# Shaping a minibinder against a DUF1569 protein

The target is a DUF1569 domain-containing protein from Mucilaginibacter. Its site combines a greasy helical surface, neighboring loops and a pocket lined with histidines.

Target sequence: MKTILDEATRQQVIDRINHLNASCIAQWGKMNVDQMVKHCRLWDQSILNNTPLPRIPISRLFGKLVLKAVLKDDAPLRRNSPTAPGFKITGDGNIEADKATWITLIQSYPEKAPATFMHPFFGKMSREQISQLAYKHADHHLRQFGC

Starting binder, 94 residues in four helices: SSEERERILRALFAALIAMMFYLIENGIYDSRARRAFDELIDELIEIIEDSELSPEEQMRRARRALREFRRRVGIPDPEPSIEEAFDFVISMVF

Predicted complex (target, then binder):
Amino acid sequence: MKTILDEATRQQVIDRINHLNASCIAQWGKMNVDQMVKHCRLWDQSILNNTPLPRIPISRLFGKLVLKAVLKDDAPLRRNSPTAPGFKITGDGNIEADKATWITLIQSYPEKAPATFMHPFFGKMSREQISQLAYKHADHHLRQFGC
Amino acid sequence: SSEERERILRALFAALIAMMFYLIENGIYDSRARRAFDELIDELIEIIEDSELSPEEQMRRARRALREFRRRVGIPDPEPSIEEAFDFVISMVF
């Protein structure tokens, strides 16, 4: 299983981030590329800050089951059907600034990844699980935009 | 056992995710619906963790709780595939 704690894996992810540009178009879902990069930046930031988030009640039944399935192997996650309208973010971002910030966060995982994180859906996660999930999350959204 | 609990959870997964998705998509996942759904989840956890119940009794009580919730809230009874339910969770979490 790939992990963002591995230097070669981080460099691969960073190279893929560097290929993103403002003209990239989503293969699925409703985000544009600016929204995706900002989403990923904020997602990694909340993990690295060990941000306390309330747990979603249904996850008490299924969190562990779904996490096991997500972290089973390196296979890409299936494409998602766009269900939530999600977006309130209008206008652009400065995609290059958001990319630079996201890369900095990716680079900081070896130093700053917490020993445990309470995920709103998956529940309590170890540092290894956090770092495997960080790879899966980045890989999923990069594939979403052809990278 | 742990394996039997997992089997029961797999059997309930599509139905529970479908009900949550239906409430959200139709704009009726308000504070009352959320509370009622949370109470259903609490009831299901108690059923599944009751070591005095056989797996068959656990499933029977769980399905009864689902039927009563659907009737009370007025949710239709379609079930997505397990794959569709998983995709919904991924889109919500990722």

All structures and binding changes here come from computer prediction, with nothing measured in the lab. Each round mutates the working design, the best binder so far. Residues belong to the binder unless marked as the target's.

## Round 1: Ile48 to Met, Ser91 to Asp

Ile48 grazes target Leu61, and Ser91 grazes target Asn80 and Thr83. True or false: these mutations would favor binding?

False; they are predicted to disfavor it strongly. Asp91 hydrogen-bonds to target Asn80, but Met48 finds no steady partner, and Leu9, Met20 and Phe94 lose some packing. The new bond apparently cannot repay those losses.

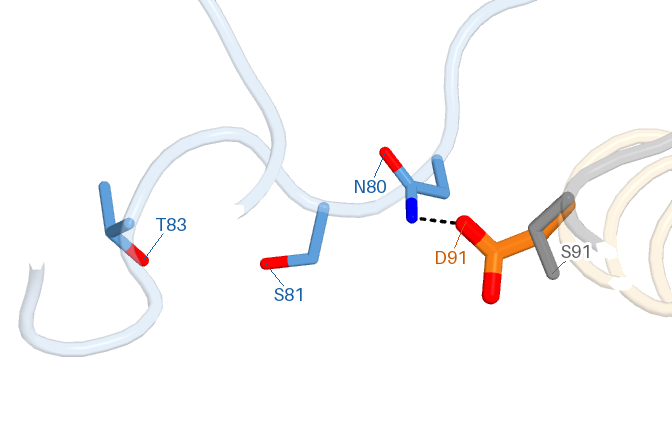
Ser91 to Asp beside target Asn80, Ser81 and Thr83, with the old side chain gray, the new one orange and target residues blue. Dashes in these pictures mark polar contacts in a single prediction; only those that persist from model to model count as bonds in the text.

## Round 2: Arg10 to Lys, Val93 to Trp, Phe94 to Ile

Arg10 rests on target Leu65, and Val93 on target Phe121 and Phe122. Phe94 fills the pocket, its backbone hydrogen-bonded to target His39, His137 and His141. Could you say whether this variant attaches better?

No, it is predicted to attach less well. Lys10 only brushes target Leu65, and Trp93 trades target Phe122 for Ile56 and His119. Ile94 keeps only the bond to target His39 and probably underfills the pocket.

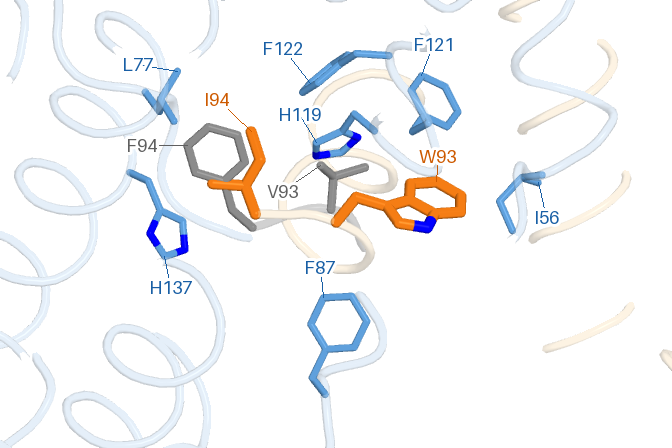
Phe94 to Ile and Val93 to Trp near target Leu77, Phe121, Phe122 and His137.

## Round 3: Phe13 to Ile, Phe94 to Gln

Phe13 lies against target Phe62 and Val66, while Phe94's pocket includes target Val70, Leu77 and Leu133. Could these mutations boost affinity?

No, predicted binding falls sharply, and the binder cannot be placed reliably. Both aromatic rings are gone, and polar glutamine is probably a poor match for the pocket's greasy walls.

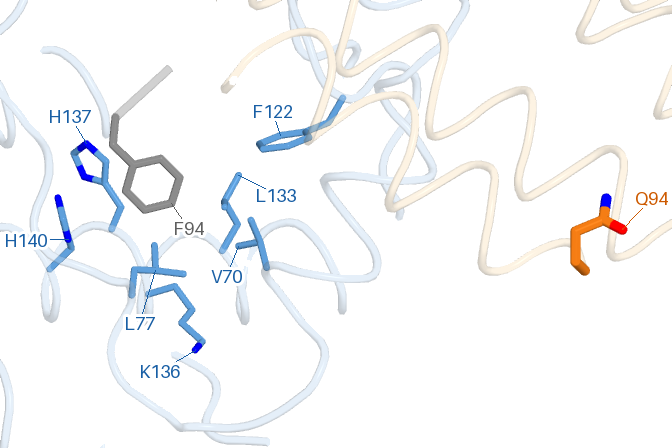
Phe94 to Gln, overlaid on the earlier design's pose, among target Val70, Leu77, Leu133 and His137.

## Round 4: Phe13 to Leu, Ile90 to Ala

Phe13 covers target Phe62 and Val66, and Ile90 touches target Leu77. Is binding preserved?

No, it is greatly reduced in the model, which finds no convincing pose. Both side chains shrink, plausibly leaving gaps in the hydrophobic contact.

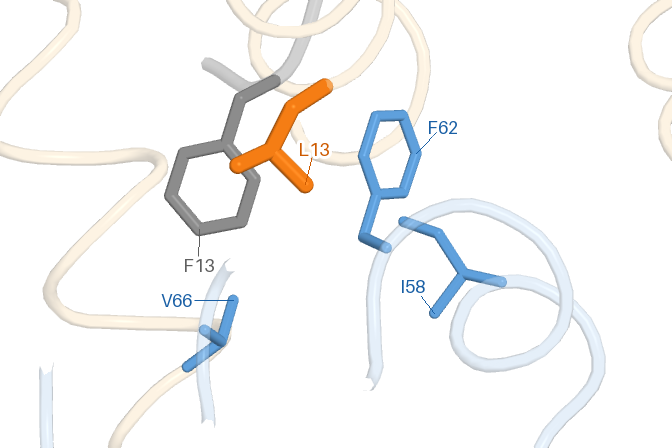
Phe13 to Leu beside target Ile58, Phe62 and Val66.

## Round 5: Arg10 to Asn, Glu25 to Trp

Arg10 leans on target Leu65, and Glu25 skims target Thr83 and Ala84. True or false: this variant binds less tightly than the working design?

True, it is predicted to bind far less tightly, with an uncertain pose. Asparagine may be too short to cover the leucine, or tryptophan may crowd the target's loop.

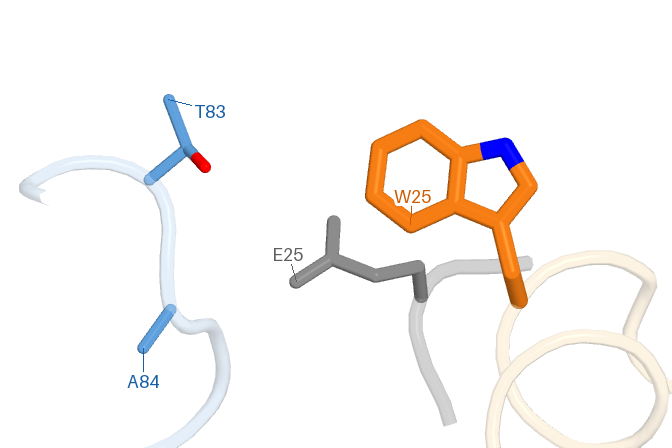
Glu25 to Trp near target Thr83 and Ala84.

## Round 6: Phe13 to Tyr, Leu16 to Pro, Ile48 to Phe

Phe13 and Leu16 both meet target Phe62, while Ile48 sits at the edge of target Leu61. Do these mutations impair binding?

Yes, predicted binding is badly impaired, and no dependable complex emerges. Proline may disrupt the first helix, and tyrosine brings a hydroxyl to a greasy patch.

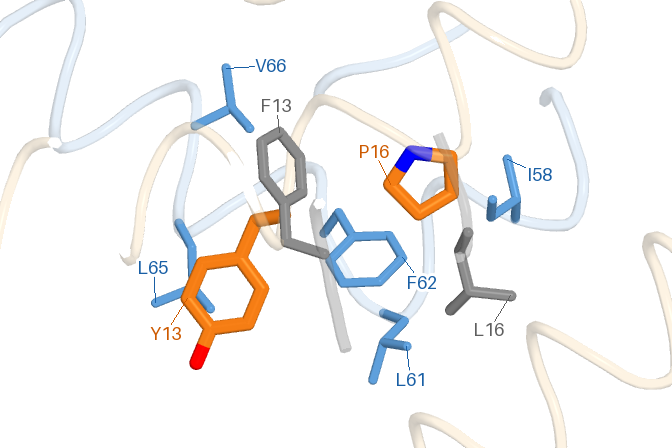
Phe13 to Tyr and Leu16 to Pro facing target Leu61, Phe62, Leu65 and Val66.

## Round 7: Asp42 to Glu, Phe86 to Met, Phe94 to Trp

Asp42 forms a salt bridge with target Arg60, Phe86 spans target Val66, Ala69 and Val70, and Phe94 occupies the pocket. True or false: these mutations would favor binding?

False; the model strongly disfavors them and settles on no pose. Glutamate keeps the charge, so suspicion falls more on the flexible methionine or the bulkier tryptophan.

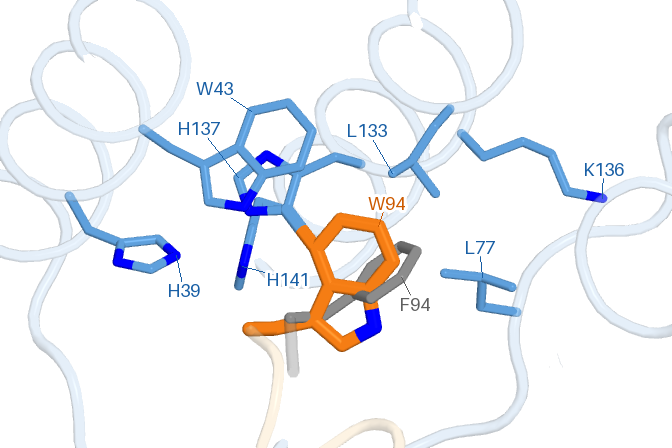
Phe94 to Trp among target His39, Trp43, Leu77 and His137.

## Round 8: Ile45 to Thr, Ile90 to Met, Phe94 to Met

Ile45 contacts target Arg60 and Leu61, Ile90 meets target Leu77, and Phe94 sits among the target's histidines. Does this variant attach better?

No, it is expected to attach far less well, and its placement is unclear. Threonine offers less greasy surface, and the methionines may not reproduce the firmer shapes they replace.

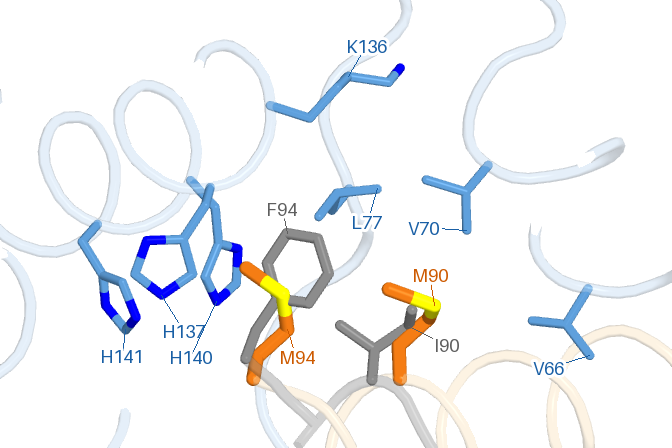
Phe94 to Met and Ile90 to Met near target Val70, Leu77, His137 and His140.

## Round 9: Asp42 to Gln, Phe94 to Trp

Asp42 pairs with target Arg60, and Phe94 lies in the pocket. Could these mutations boost affinity?

No, they are predicted to reduce it. Gln42 loses the salt bridge. Trp94 fits the pocket but keeps only the backbone bond to target His39, perhaps because its larger ring shifts the chain's end. Since tryptophan can dock here, round 7's steeper drop probably involves its other mutations.

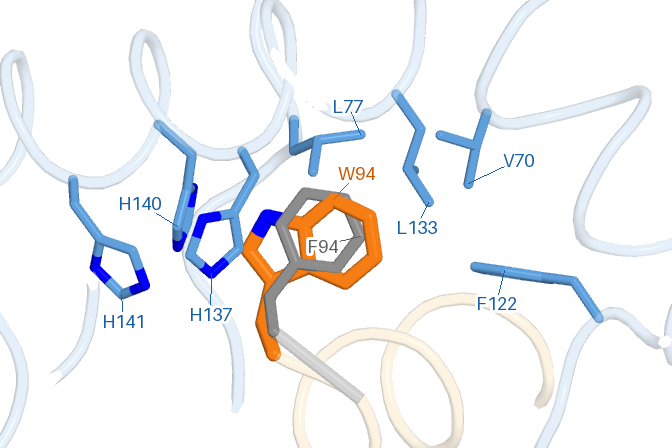
Phe94 to Trp among target Leu77, Phe122, Leu133 and His137.

## Round 10: Ser2 to Ala, Phe86 to Leu, Ile90 to Leu

Ser2 has no lasting target contact, Phe86 covers target Val66, Ala69 and Val70, and Ile90 touches target Leu77. Is binding preserved?

No, computed binding drops steeply, with no trustworthy pose. Both leucines remain hydrophobic, which suggests that size and shape also matter along the fourth helix.

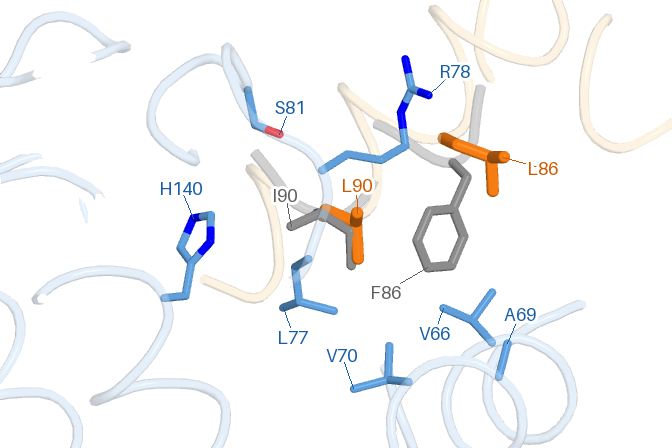
Phe86 to Leu and Ile90 to Leu beside target Val66, Ala69, Val70 and Leu77.

## Round 11: Phe13 to Leu, Phe21 to His, Glu25 to Tyr

Phe13 meets target Phe62 and Val66. Phe21 rests on target Thr83, which Glu25 just reaches. True or false: this variant binds less tightly?

True, far less tightly by prediction, and its pose is unresolved. Leu13 recurs from round 4, hinting that this position needs its ring, though the other mutations may contribute.

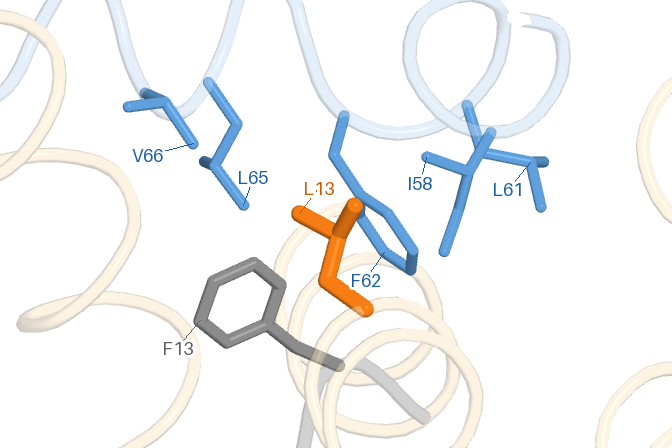
Phe13 to Leu, overlaid on the earlier design's pose, near target Phe62, Leu65 and Val66.

## Round 12: Phe86 to Leu, Phe94 to Met

Phe86 lies on the target helix bearing Val66 and Val70, and Phe94 fills the adjoining pocket. Do these mutations impair binding?

Yes, severely in the model, which cannot seat the binder with confidence. Removing both rings probably leaves these neighboring surfaces poorly covered.

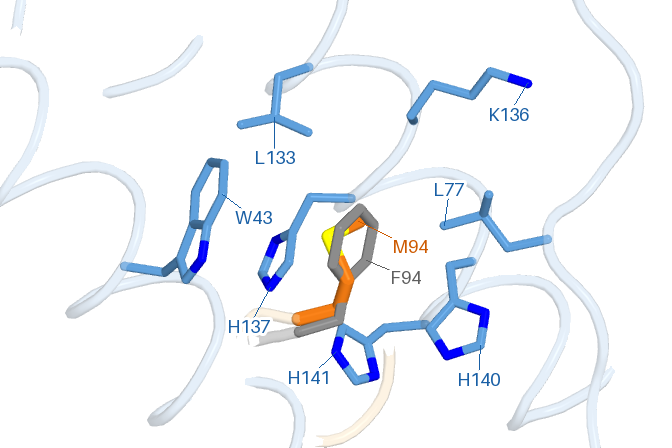
Phe94 to Met among target Trp43, Leu77, Leu133 and His137.

## Round 13: Met59 to Leu, Val89 to Ile, Ile90 to Leu

Met59 makes no steady target contact, Val89 touches target Val66 and Phe121, and Ile90 meets target Leu77. True or false: these mutations would favor binding?

False; predicted binding is far weaker, with no clear pose. The swaps are mild, so the fourth helix may fit too snugly to tolerate reshaping, although Leu59 could also affect the fold.

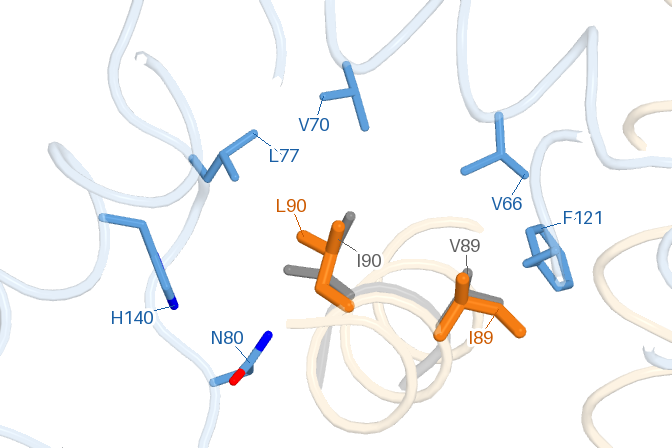
Ile90 to Leu and Val89 to Ile near target Val66, Leu77 and Phe121.

## Round 14: Ile8 to Val, Phe86 to Leu, Met92 to Leu

Ile8 stays clear of the target, Phe86 spans target Val66, Ala69 and Val70, and Met92 touches target Phe121. Would you say this variant attaches better?

No, modelled attachment is far weaker. Leu86 reaches only target Val66, and Leu92 moves from target Phe121 to Ala84. Leucine's shorter reach at position 86 may also help explain rounds 10 and 12.

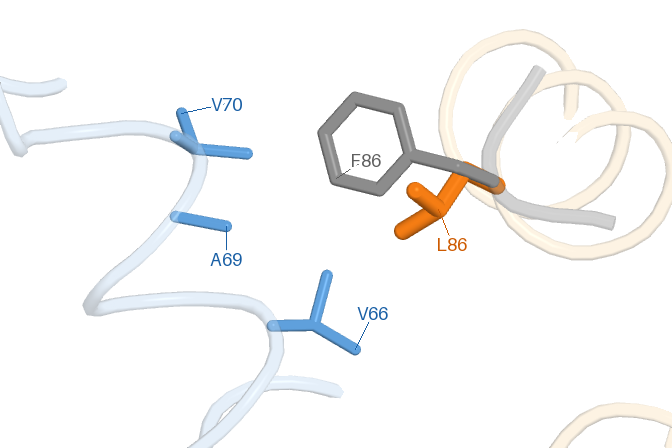
Phe86 to Leu beside target Val66, Ala69 and Val70.

## Round 15: Phe21 to Arg, Leu66 to Ile, Val93 to Ile

Phe21 rests on target Thr83, the binder's Leu66 has no steady target partner, and Val93 meets target Phe121 and Phe122. Could these mutations boost affinity?

Yes, the predicted boost is large, and all three enter the working design. Ile93 keeps both aromatic partners, perhaps filling the space better, while Arg21 only grazes target Thr83 and Ile66 stays off the interface. Elsewhere, Glu6 gains a salt bridge to target Lys68, Leu12 reaches target Phe62 and Phe13 adds target Leu65, as Glu6, Leu9 and Met20 lose some packing. The same gains appear in round 9, so they do not explain the result alone, and no single mutation can be credited.

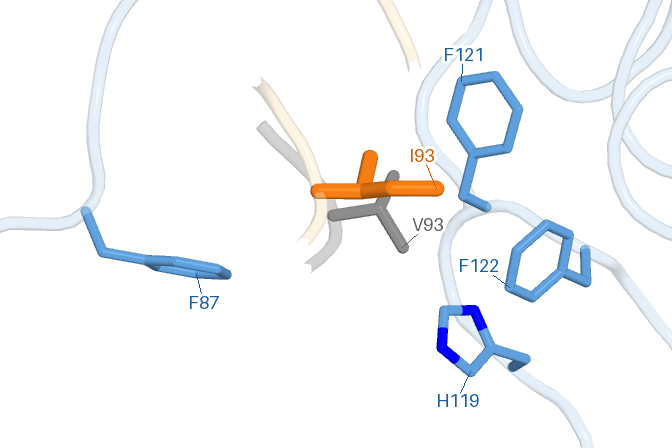
Val93 to Ile near target Phe87, His119, Phe121 and Phe122.

## Round 16: Glu6 to Arg, Phe13 to Tyr, Phe88 to Leu

Glu6 now pairs with target Lys68, Phe13 covers target Phe62, Leu65 and Val66, and Phe88 lies along target Thr83, Ala84 and Pro85. Is binding preserved?

No, it is predicted to fall sharply, leaving the pose in doubt. Arg6 may repel the lysine, Tyr13 may bury its hydroxyl, and Leu88 probably covers less of the loop.

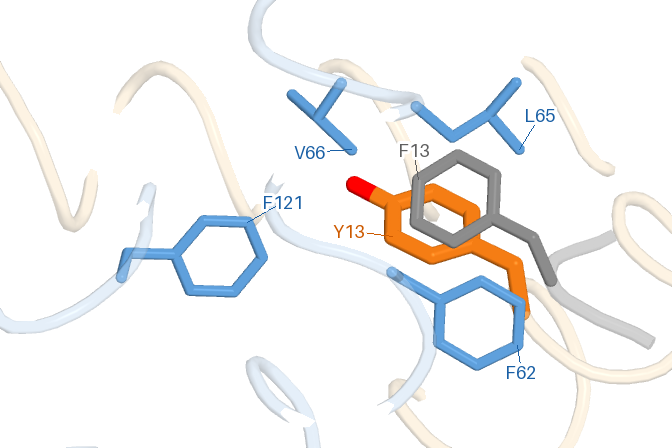
Phe13 to Tyr facing target Phe62, Leu65, Val66 and Phe121.

## Round 17: Phe37 to Arg, Leu44 to Pro

Phe37 touches target Ile58, and Leu44 touches target Leu61. True or false: this variant binds less tightly?

True, computed binding is much weaker. Neither new residue holds a target contact, and Ile45 slips off target Arg60. A charge probably suits this greasy stretch poorly, and proline may distort the second helix.

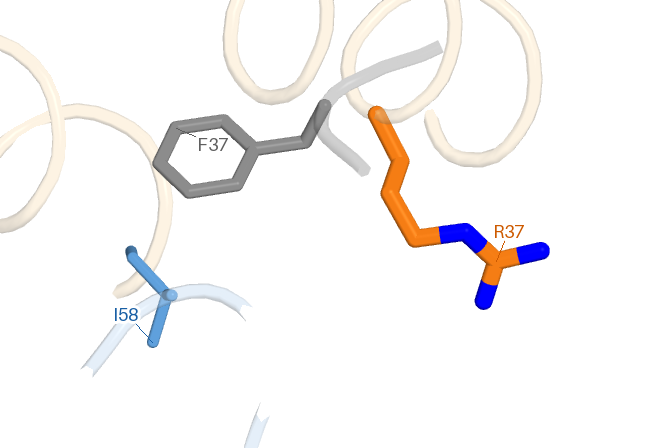
Phe37 to Arg near target Ile58.

## Round 18: Asp42 to Gln, Ile82 to Phe

Asp42 now only brushes target Arg60, and Ile82 has no steady target contact. Do these mutations impair binding?

No, they improve predicted binding, and both are kept. Phe82 lands on target Leu65, Gln42 grazes target Pro57, and Glu49 forms a salt bridge with target Arg60. Phe86 shifts from target Leu65 toward Val70 and Leu77, while Phe37 and Val89 give up some packing. The added ring plausibly extends the hydrophobic contact, and unlike in round 9, Asp42 has no salt bridge to lose.

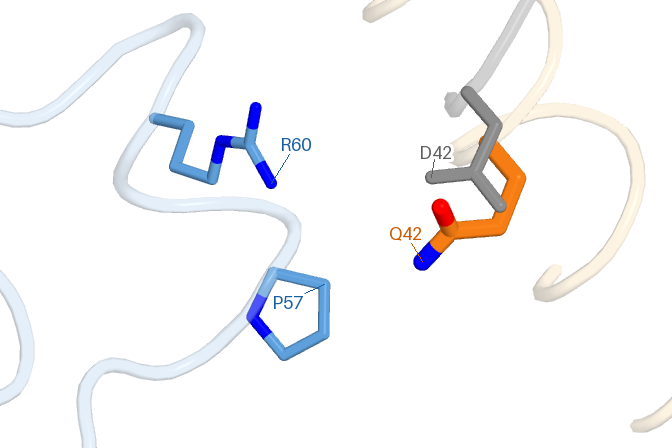
Asp42 to Gln beside target Pro57 and Arg60.

## The resulting binder

The best design carries Phe21 to Arg, Asp42 to Gln, Leu66 to Ile, Ile82 to Phe and Val93 to Ile. It is predicted to bind far better than the start, with a confidently modelled interface.

Final sequence: SSEERERILRALFAALIAMMRYLIENGIYDSRARRAFDELIQELIEIIEDSELSPEEQMRRARRAIREFRRRVGIPDPEPSFEEAFDFVISMIF

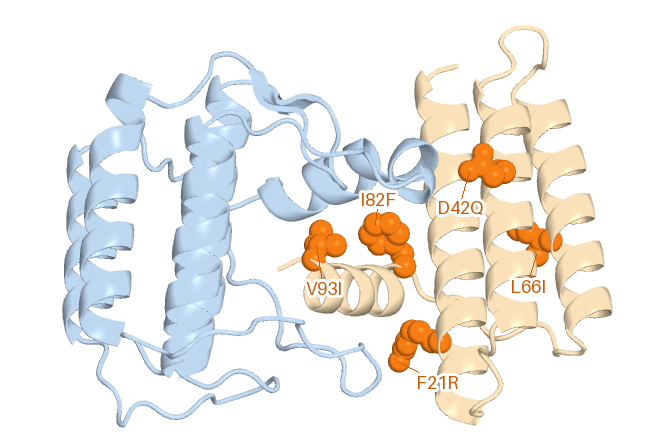
The final complex, with the target pale blue, the binder pale orange and side chains that differ from the start as orange spheres.

## What does this target want from a binder?

The predictions favor a broad hydrophobic face, though mutations always come in groups, so preferences at single positions are inferences. Phenylalanine is favored at position 13, over target Phe62, Leu65 and Val66, and at 86, over target Val66, Ala69, Val70 and Leu77. It is also favored at 94, where the ring fills the pocket and the backbone bonds to target His39 and His141. Every variant replacing one of these rings scores lower in predicted binding.

Around them, the models favor isoleucine at 90 and 93, valine at 89 and phenylalanine at 82 and 88. Leu12 and Leu16 cover target Phe62, while Ile41, Leu44 and Ile45 cover the target's Pro57 to Leu61 stretch. At the rim, acidic Glu6, Glu49 and Asp87 complement target Lys68, Arg60 and Arg78.

The predictions argue against prolines within the contact helices, polar or smaller side chains on the greasy face, and tryptophan in the pocket.